Designing an antibody against a Stress-response A/B barrel protein, one step at a time

Our target was the Stress-response A/B barrel domain-containing protein from Nautiliaceae, possibly a single domain of it, with this sequence: MIKHVVIFKTQKNAPLNEFKKRIEDLKIYIKEIKSIEVGIDIRFDKNPSDFCVITKVENIKDLEIYATHPKHLEVIEFIKPYIKERCVVDYEK

The binder was an antibody Fv, a heavy-chain and a light-chain variable domain, and it started from this sequence: VH: EVQLVESGGGLVQPKGSLKLSCAASGFTFSSYFMNWVRQAPGKGLEWVARISAGSSDPATYYADSVKDRFTISRDDSQSMLYLQMNNLKTEDTAMYYCVRAYLRYNGYYLINKFDYWGQGTLVTVSA VL: DIQMTQSTSSLSASLGDRVTISCRASQDINNDLNWYQQKPDGTVKVLIYYASKLQSGVPSRFSGSGSGTDYSLTISNLEQEDIATYFCQQYWTFPFTFGGGTKLEIK

Backbone model:
């Protein structure tokens, strides 16, 4: 199993609840997603990020299928005008 | 060997309707976002509409000038793209191009390029 | 809507020249910009994508540069086949918009 974890900083006006809905709905269209979750920051620590995406897939090949899937690309296109920073880590679980 | 062949253009009166078709070959049509782009005589290029891929209910997007009058659709089983044009106006007179979009995300930026264009089909809206 | 402005609508140059075509966006488009060539017969192809990336099969005498709101297409060592109209296009937000075009002629 591979965990794909992405952390984002956004513009102030980013519609984070709409991001959460659209991203989590990807599971409906992309069978390779074992689980997907969007977390929105609630603590507001020093220099916080705004939301994260945690995606679980079987292996690296399935991660590539997810990454290039047309439904995933639609979501990226929707969110990209609001994104300031992106950090990613992929690890085995 | 990617080919995009438009058809269905012609002369039509204002407030009339016309349906454009684009036959696609040489690639997996169902995996690509598709667009219509138009060019009025002697003028520049104008993006008209896009239809997404990867589901039976793909997202659609329209330029404001055609919204609520034009409908983009696709038939993946026949590798066909369509543009239904209703309530046509003289300013809709143009060459209409069927255009394939290549989209990829590398984690840093999105590639979105119109990498193959058809030859175009001429629509003339004249009283 | 993002307006794309190509301030030069027509340009005349000699074979072997280096020409630069400018494109300005009405707001920052974060390099989400492509360059297209339209030949006199109407055929269109992409030359440059993401502001500076050369499309496969396009001669290396074509290059793109810029960032933010200001972008350029440069053609070095101009050849007869480069007679065309050149369009910039942004894809940062819908609606996607094109510049007005720059027609290149060789004298």
């Amino acid at each position: 199993m591979i965990k794909h974890v992405v952390i984002f900083k956004t513009q102030k006006n980013a519609p984070l609840n709409e991001f959460k809905k659209r991203i989590e709905d990807l599971k409906i269209y992309i069978k390779e997603i074992k689980s997907i979750e969007v977390g929105i920051d609630i603590r507001f620590d020093k220099n916080p990020s705004d939301f994260c995406v945690i995606t679980k897939v079987e292996n690296i090949k399935d991660l590539e299928i997810y990454a290039t899937h047309p439904k995933h690309l639609e979501v990226i296109e929707f969110i990209k005008p609001y994104i300031k920073e992106r950090c990613v880590v992929d690890y085995e679980k | 060997e990617v080919q995009l062949v438009e058809s269905g253009g012609g002369l039509v009166q204002p407030k009339g309707s016309l349906k454009l078709s684009c036959a696609a070959s040489g690639f997996t049509f169902s995996s690509y976002f598709m667009n219509w782009v138009r060019q009025a005589p002697g003028k520049g290029l104008e993006w008209v509409a896009r239809i997404s891929a990867g589901s039976s209910d793909p997202a659609t997007y329209y330029a404001d000038s055609v919204k609520d009058r034009f409908t983009i659709s696709r038939d993946d089983s026949q590798s066909m793209l369509y543009l239904q044009m209703n309530n046509l106006k003289t300013e809709d007179t143009a060459m209409y191009y069927c255009v394939r979009a290549y989209l990829r995300y590398n984690g840093y930026y999105l590639i979105n390029k119109f990498d193959y264009w058809g030859q175009g089909t001429l629509v003339t809206v004249s009283a | 809507d993002i307006q794309m402005t190509q301030s030069t609508s027509s340009l005349s140059a000699s074979l072997g020249d280096r020409v630069t075509i400018s494109c300005r966006a009405s707001q920052d488009i974060n390099n989400d910009l492509n360059w297209y060539q339209q030949k006199p017969d109407g055929t269109v192809k992409v030359l440059i994508y993401y502001a500076s990336k050369l499309q496969s099969g396009v001669p290396s005498r074509f290059s793109g540069s810029g960032s933010g709101t200001d972008y350029s297409l440069t053609i070095s060592n101009l050849e007869q086949e480069d007679i065309a109209t050149y369009f910039c296009q942004q894809y940062w937000t819908f609606p996607f918009t094109f510049g007005g075009g720059t027609k290149l002629e060789i004298k």

Residue numbers simply count along each chain as shown. Every structure and every outcome here was computed by a prediction model; nothing was tested at the bench.

The site was mostly helical. Target residues Y29, T68, P70, K71, L73, E74, I76, E77, K80 and P81 lay in helices, H69 in a loop and R86 in a strand. It mixed greasy side chains (L73, I76), acids (E74, E77) and bases (K71, K80, R86). Each design changed the best design so far, and was judged against it.

The first design paired heavy-chain R50P, in CDR-H2, with light-chain T93I, in CDR-L3. R50 had formed a salt bridge with target E77, while T93 had no steady contact. Mutant R50P/T93I; the target binding was predicted to be greatly diminished. The model had no trustworthy placement for this variant, so there were no new contacts to read. Proline has no charge to offer E77, which may be part of the reason. The starting design remained the best.

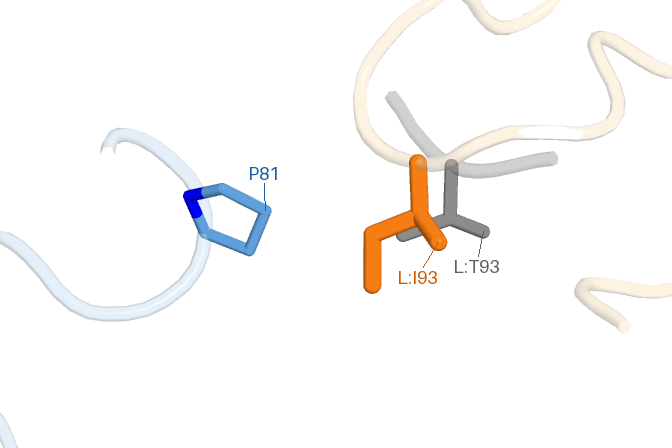
Light-chain T93I, with the old side chain in gray, the new one in orange and target residue P81 in blue. Here and below, any dashes link polar atoms that lie close in one sampled model; some don't hold up in repeat predictions, and the text doesn't count them.

The second design carried heavy-chain R50T and heavy-chain L110I. R50 again brought its salt bridge with E77, and L110, in CDR-H3, rested against target E77 and K80. With R50T and L110I, the predicted association of this binder with the target seemed to deteriorate badly. Again the pose was too uncertain to interpret. Threonine is polar but uncharged, so it could not replace the salt bridge; the part played by L110I stayed hidden. The starting design was kept.

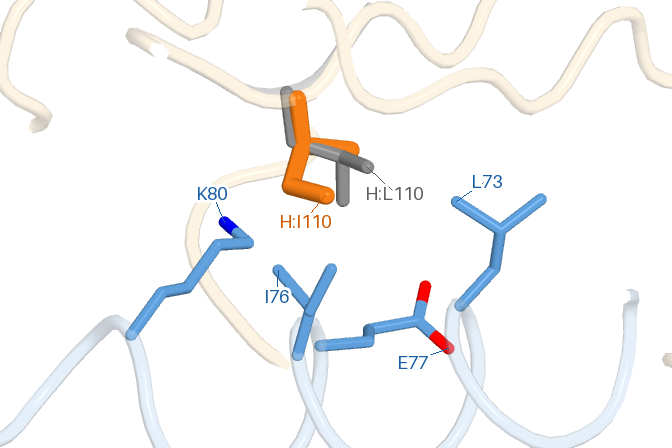
Heavy-chain L110I laid onto the earlier design's pose, with target residues L73, I76, E77 and K80.

Next came heavy-chain G107H with heavy-chain L110V, both in CDR-H3. G107 had given a backbone hydrogen bond to target R86, and L110 had its contacts with E77 and K80. Now, when it came to G107H with L110V, predicted binding to the target got much worse. H107 kept the backbone hydrogen bond and added contact with V88, and heavy-chain L103 now met L73. But V110 reached only K80, and heavy-chain S55 lost Y29. The smaller valine probably covered less of the helix, though the pair cannot be separated. The starting design still stood.

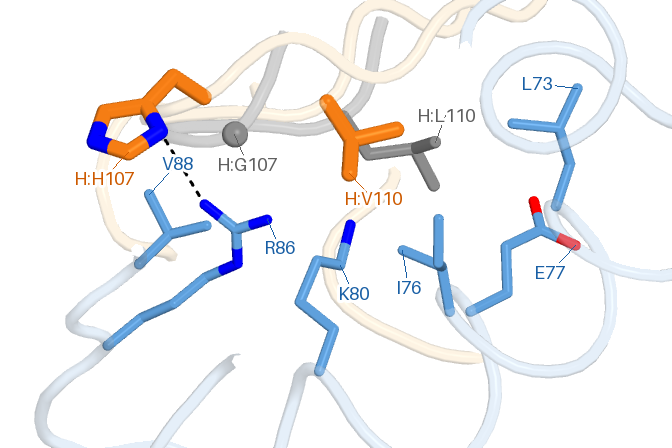
Heavy-chain L110V and G107H, with target residues L73, I76, E77, K80, R86 and V88.

The following design joined heavy-chain F33G, in CDR-H1, to heavy-chain L110F. F33 had nestled against target P70 and E74; L110 had touched E77 and K80. Predicted outcome for F33G with L110F: a large loss of affinity. F110 held E77 and K80 and added I76, and L103 gained L73. G33, however, had no steady contact, heavy-chain A53 lost P70, and G107 lost its backbone hydrogen bond to R86. Glycine has no side chain to fill the space of an aromatic ring, a likely contributor. The best design so far was unchanged.

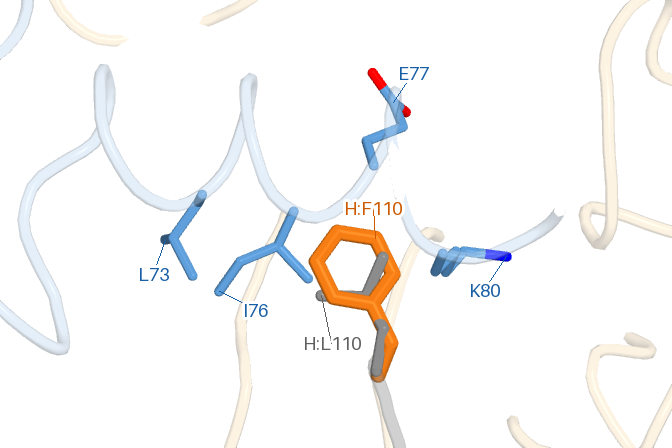
Heavy-chain L110F, with target residues L73, I76, E77 and K80.

Then heavy-chain G54E, in CDR-H2, was combined with heavy-chain L110H. G54 had only grazed H69, P70 and K71, while L110 sat against E77 and K80. For the G54E/L110H variant, the predicted strength of binding shrank a great deal. E54 settled against P70, and H110 touched E77 and hydrogen-bonded to K80. In exchange, S55 lost Y29, while heavy-chain N112 and light-chain F94 both lost E77. One new polar contact probably did not repay those losses. The starting design was retained.

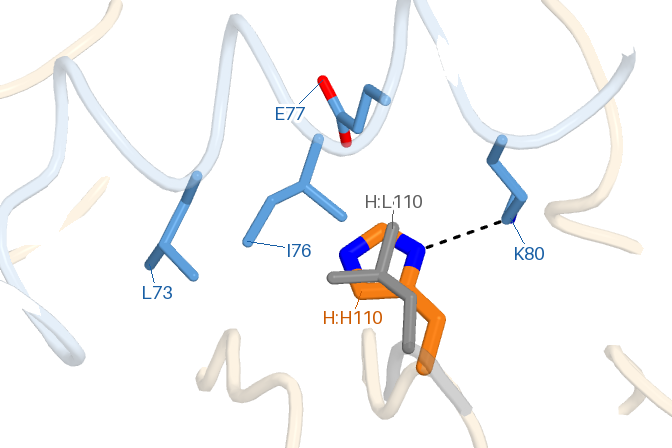
Heavy-chain L110H, with target residues L73, I76, E77 and K80.

Heavy-chain L110F returned, this time with light-chain D32E in CDR-L1. L110 contacted E77 and K80, and D32 made a salt bridge with K80. For L110F with D32E, the model expected binding to rise. F110 spanned I76, E77 and K80, and E32 kept the salt bridge while also lying against K80; N112 lost its hydrogen bond to E77. A larger aromatic surface and a longer acid may both have helped, but they arrived together. Since L110F had also been present beside F33G, that earlier loss more likely came from F33G. Both substitutions were carried forward, giving a new best design.

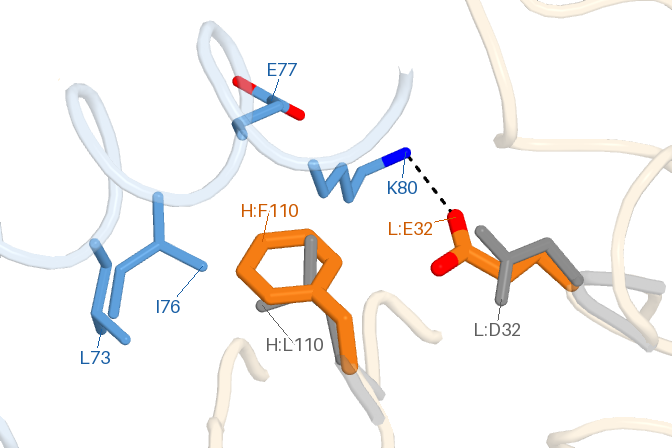
Heavy-chain L110F and light-chain D32E, with target residues L73, I76, E77 and K80.

On this new background, heavy-chain R50T was tried with heavy-chain F110Y. R50 held its salt bridge with E77, and F110 covered I76, E77 and K80. Mutant R50T/F110Y; the target binding was predicted to be greatly diminished. No reliable pose came out, so the new contacts are unknown. Losing the charge opposite E77 is again a plausible cause, and F110Y cannot be judged alone. The best design so far stayed in place.

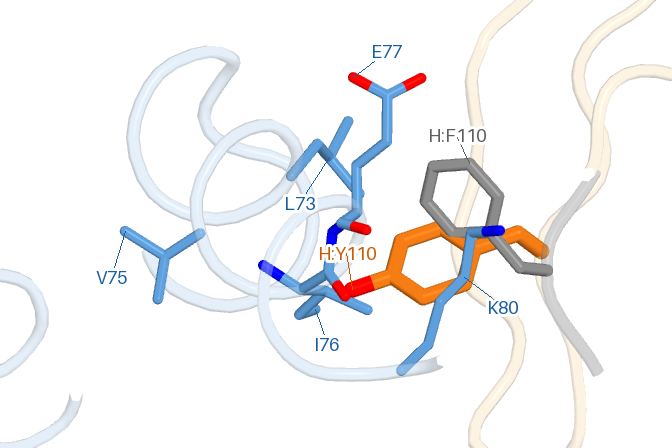
Heavy-chain F110Y laid onto the earlier design's pose, with target residues L73, V75, I76, E77 and K80.

Another design put heavy-chain R50L with heavy-chain L103I. R50 was still bridged to E77; L103, in CDR-H3, made only slight contact with L73. With R50L and L103I, the predicted association with the target seemed to deteriorate sharply. The model could not place this variant with confidence either. Leucine is greasy and cannot pair with an acid, which fits the R50P and R50T results, always with a second substitution present. Neither change was kept.

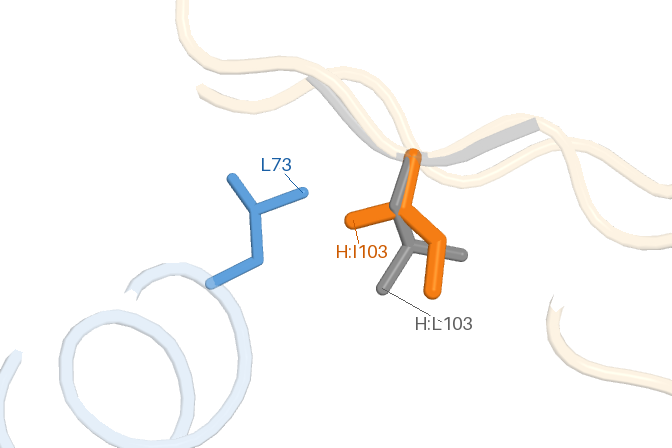
Heavy-chain L103I laid onto the earlier design's pose, with target residue L73.

Two small CDR-H2 residues were enlarged next: heavy-chain A53I and heavy-chain A59T. A53 lay against P70, and A59 brushed K71 and E74. Now, when it came to A53I with A59T, predicted binding to the target got worse. I53 still met P70, T59 still brushed the same two residues, heavy-chain Y61 gained a hydrogen bond to E74, and F110 gained L73. Nothing in those contacts explains the drop. The best design so far was unchanged.

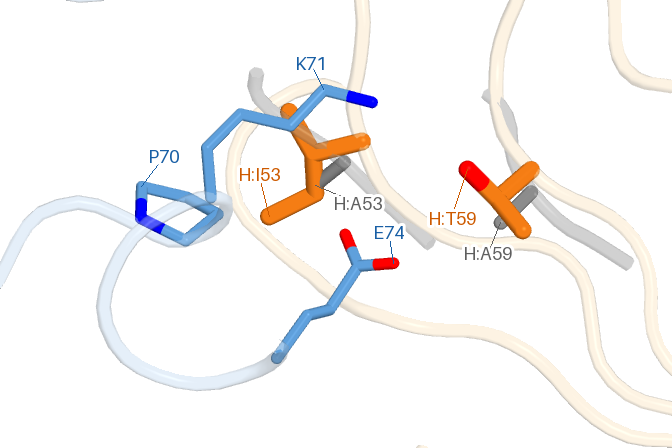
Heavy-chain A53I and A59T, with target residues P70, K71 and E74.

In CDR-H3, heavy-chain R104L was paired with heavy-chain Y105L. R104 had rested on T68, and Y105 on I76 and R86. Predicted outcome for R104L with Y105L: a loss of affinity. L104 had no steady contact, and L105 kept I76 but lost R86. F33 gained L73, and A59 gained both contact with E74 and a backbone hydrogen bond to it. Trading an aromatic ring for leucine may have cost the contact with R86. The two leucines were dropped.

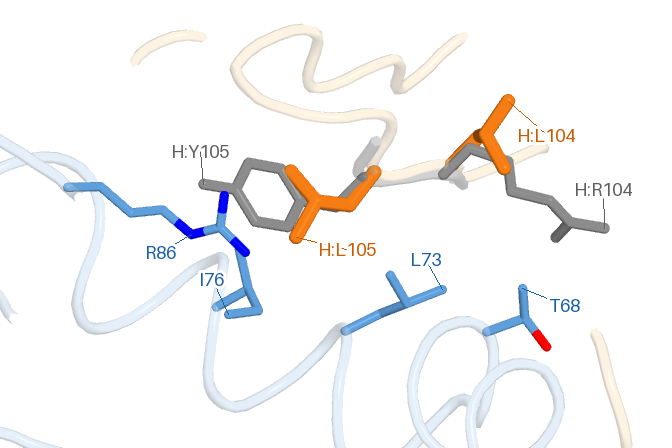
Heavy-chain Y105L and R104L, with target residues T68, L73, I76 and R86.

Heavy-chain S52D, in CDR-H2, then came with heavy-chain F110H. S52 had a hydrogen bond to E74 in the best design so far, and F110 its contacts with I76, E77 and K80. For the S52D/F110H variant, the predicted strength of binding shrank greatly. D52 stayed against E74, an acid facing an acid, and H110 kept only I76 and K80. Light-chain Y91 gained a backbone hydrogen bond to K80, but light-chain W92 lost its own; F33 lost E74 and F94 lost E77. Repulsion between the two acids is a likely factor. The best design so far held its place.

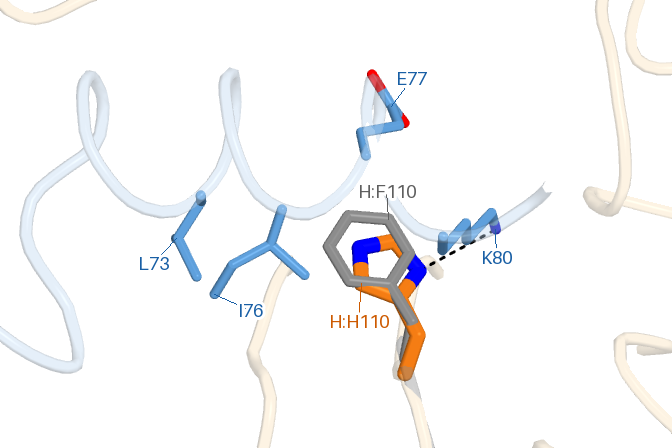
Heavy-chain F110H, with target residues L73, I76, E77 and K80.

The same serine appeared again as heavy-chain S52H, together with light-chain E32K. S52 hydrogen-bonded to E74, and E32 formed a salt bridge with K80 and lay against it. For S52H with E32K, the model expected binding to fall a long way. It gave no dependable pose, so the contacts cannot be compared. E32K would set a base toward a base where an acid had been, a probable source of trouble. Neither substitution was adopted.

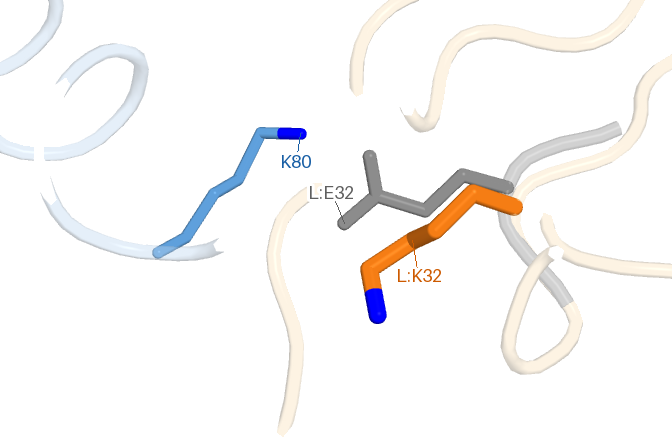
Light-chain E32K laid onto the earlier design's pose, with target residue K80.

Two residues at the margin followed: heavy-chain S31D, in CDR-H1, and light-chain Y91K, in CDR-L3. S31 just reached P70, and Y91 just reached K80. Mutant S31D/Y91K; the target binding was predicted to be preserved, about level with the best design so far. D31 and K91 made the same slight contacts as before. N112 regained a hydrogen bond to E77, while F94 lost its contact there. Side chains touching so little probably have little influence. The previous best was kept.

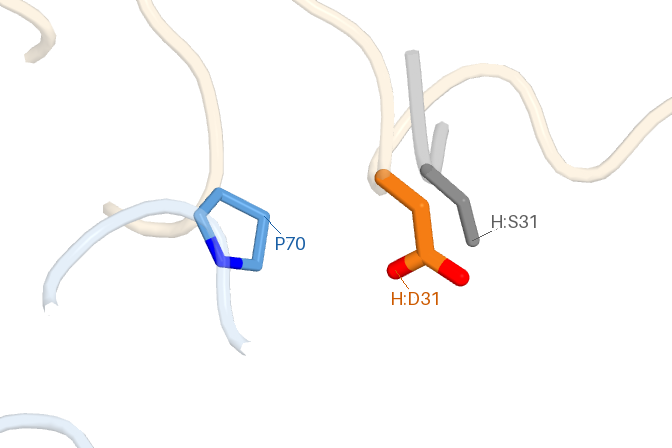
Heavy-chain S31D, with target residue P70.

Heavy-chain Y105F, in CDR-H3, was next joined with light-chain F94K, in CDR-L3. Y105 lay against I76 and R86, and F94 against E77. With Y105F and F94K, the predicted association with the target seemed to improve. F105 kept both of its neighbors, and K94 formed a salt bridge with E77. Matching an acid with a base is a sensible reason for a gain, though the share owed to Y105F is unknown. Both substitutions joined L110F and D32E in the new best design.

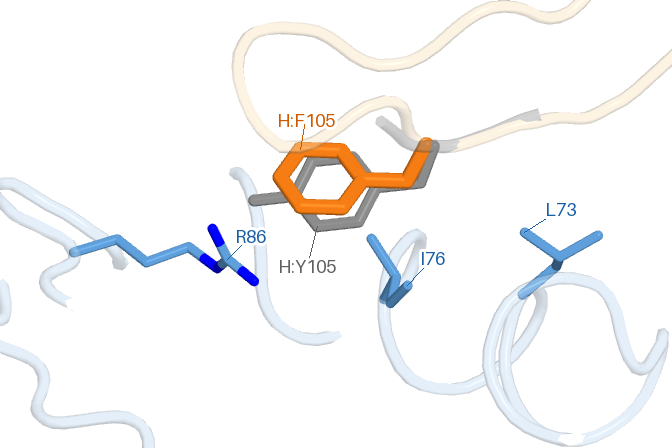
Heavy-chain Y105F, with target residues L73, I76 and R86.

From there, heavy-chain F105Y, restoring the original tyrosine, was combined with heavy-chain F110G. F105 touched I76 and R86; F110 touched I76, E77 and K80. Now, when it came to F105Y with F110G, predicted binding to the target got much worse. The whole pose shifted. Y105 met I76 and K80, and G110 had no steady contact. F33 gained L73, S52 gained contact with E74 and S55 with K71, but A53 lost P70, E32 its contact against K80, and W92 its contact with P81. Removing the ring at 110 probably left a gap. The best design so far remained.

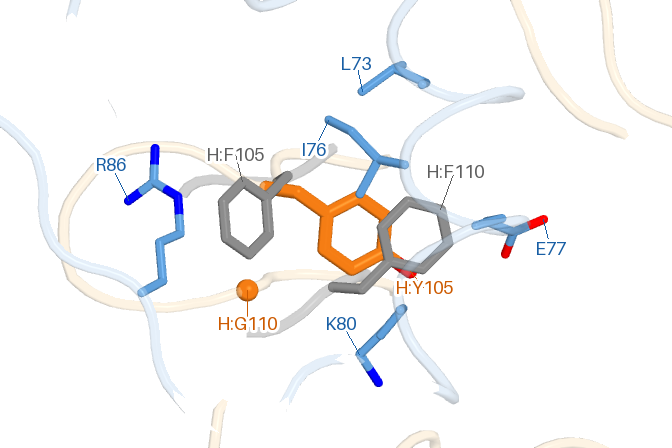
Heavy-chain F105Y and F110G, with target residues L73, I76, E77, K80 and R86.

A charged option came next: heavy-chain F110R with light-chain W92S, in CDR-L3. F110 covered I76, E77 and K80, while W92 touched K80 and P81 and gave a backbone hydrogen bond to K80. Predicted outcome for F110R with W92S: a large loss of affinity. R110 sat against K80, base beside base, and S92 only skimmed K80. F33, S52 and S55 picked up L73, E74 and Y29, but G107 lost its backbone hydrogen bond to R86, and E32 no longer lay against K80. Like charges and a lost aromatic ring are both reasonable suspects. Neither substitution was retained.

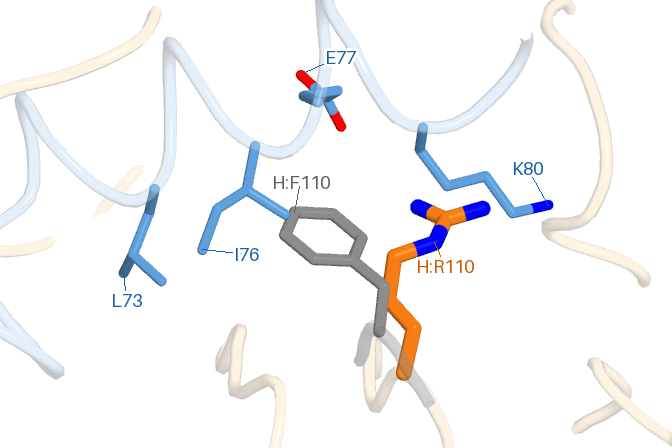
Heavy-chain F110R, with target residues L73, I76, E77 and K80.

Heavy-chain S55N, in CDR-H2, was then tested with heavy-chain F105Y. S55 made slight contact with Y29 and K71, and F105 sat on I76 and R86. For the S55N/F105Y variant, the predicted strength of binding shrank. N55 had no steady contact, while Y105 met the same two residues as F105. The contacts explain little here, since only a slight touch was lost. The best design so far was unchanged.

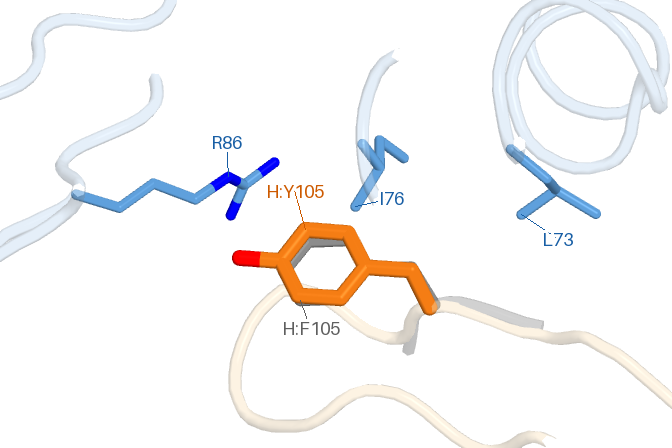
Heavy-chain F105Y, with target residues L73, I76 and R86.

Heavy-chain F105Y also appeared with heavy-chain F110V. F105 again contacted I76 and R86, and F110 contacted I76, E77 and K80. For F105Y with F110V, the model expected binding to fall far. Y105 stayed on I76 and hydrogen-bonded to R86, and L103 gained L73. V110 just grazed I76 and K80, and W92 lost its backbone hydrogen bond to K80. Valine is smaller than phenylalanine and has no ring, so lost coverage is the likelier reason. Neither substitution was kept.

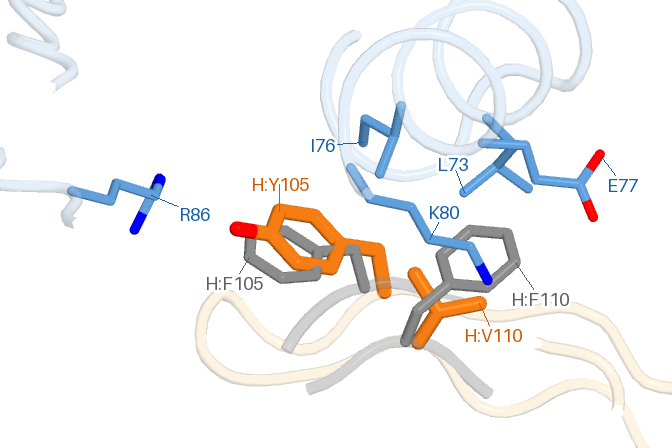
Heavy-chain F105Y and F110V, with target residues L73, I76, E77, K80 and R86.

The overall best design therefore carried heavy-chain Y105F and L110F with light-chain D32E and F94K, and its binding was predicted to be far stronger than that of the starting design: VH: EVQLVESGGGLVQPKGSLKLSCAASGFTFSSYFMNWVRQAPGKGLEWVARISAGSSDPATYYADSVKDRFTISRDDSQSMLYLQMNNLKTEDTAMYYCVRAYLRFNGYYFINKFDYWGQGTLVTVSA VL: DIQMTQSTSSLSASLGDRVTISCRASQDINNELNWYQQKPDGTVKVLIYYASKLQSGVPSRFSGSGSGTDYSLTISNLEQEDIATYFCQQYWTKPFTFGGGTKLEIK

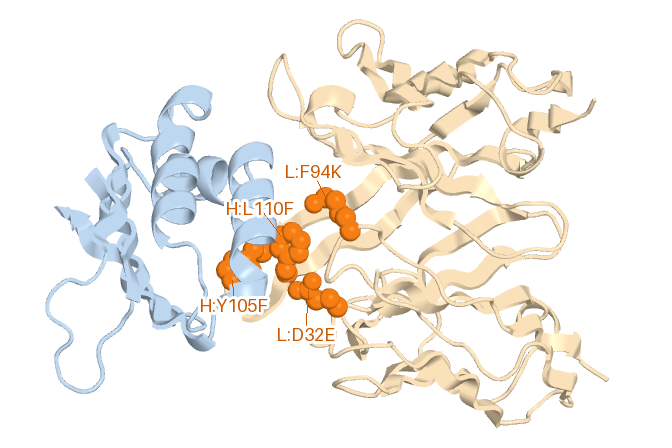
The whole final complex, with the target in pale blue, the binder in pale orange and the side chains that differ from the start as orange spheres.

So what does this target want from a binder? The predictions favor a large, greasy aromatic at heavy-chain 110, lying across target I76, E77 and K80. Glycine, valine, histidine and arginine there all came with large predicted losses, as did isoleucine and tyrosine in designs that also lost R50, so those two remain open. They favor a base at heavy-chain 50 to face E77; proline, threonine and leucine all fell far, though never alone. Light-chain 94 also suits a base facing E77, and light-chain 32 an acid facing K80.

Heavy-chain 105 wants an aromatic against I76 and R86. Phenylalanine is in the best design, but its edge over tyrosine was never isolated. Heavy-chain F33, against P70 and E74, and light-chain W92, against K80 and P81, look worth keeping, as does the small polar S52 beside E74. The small A53 against P70 is a safe choice, though the evidence there is thin, and so is the backbone hydrogen bond from G107 to R86.

What the predictions warn against is an acid near E74, a base pushed toward K80 at heavy-chain 110 or light-chain 32, and small side chains where an aromatic covers the helix. Positions at the margin, such as heavy-chain 31 and light-chain 91, appear to tolerate change. Most substitutions came in pairs, so single changes would be the clearest next test.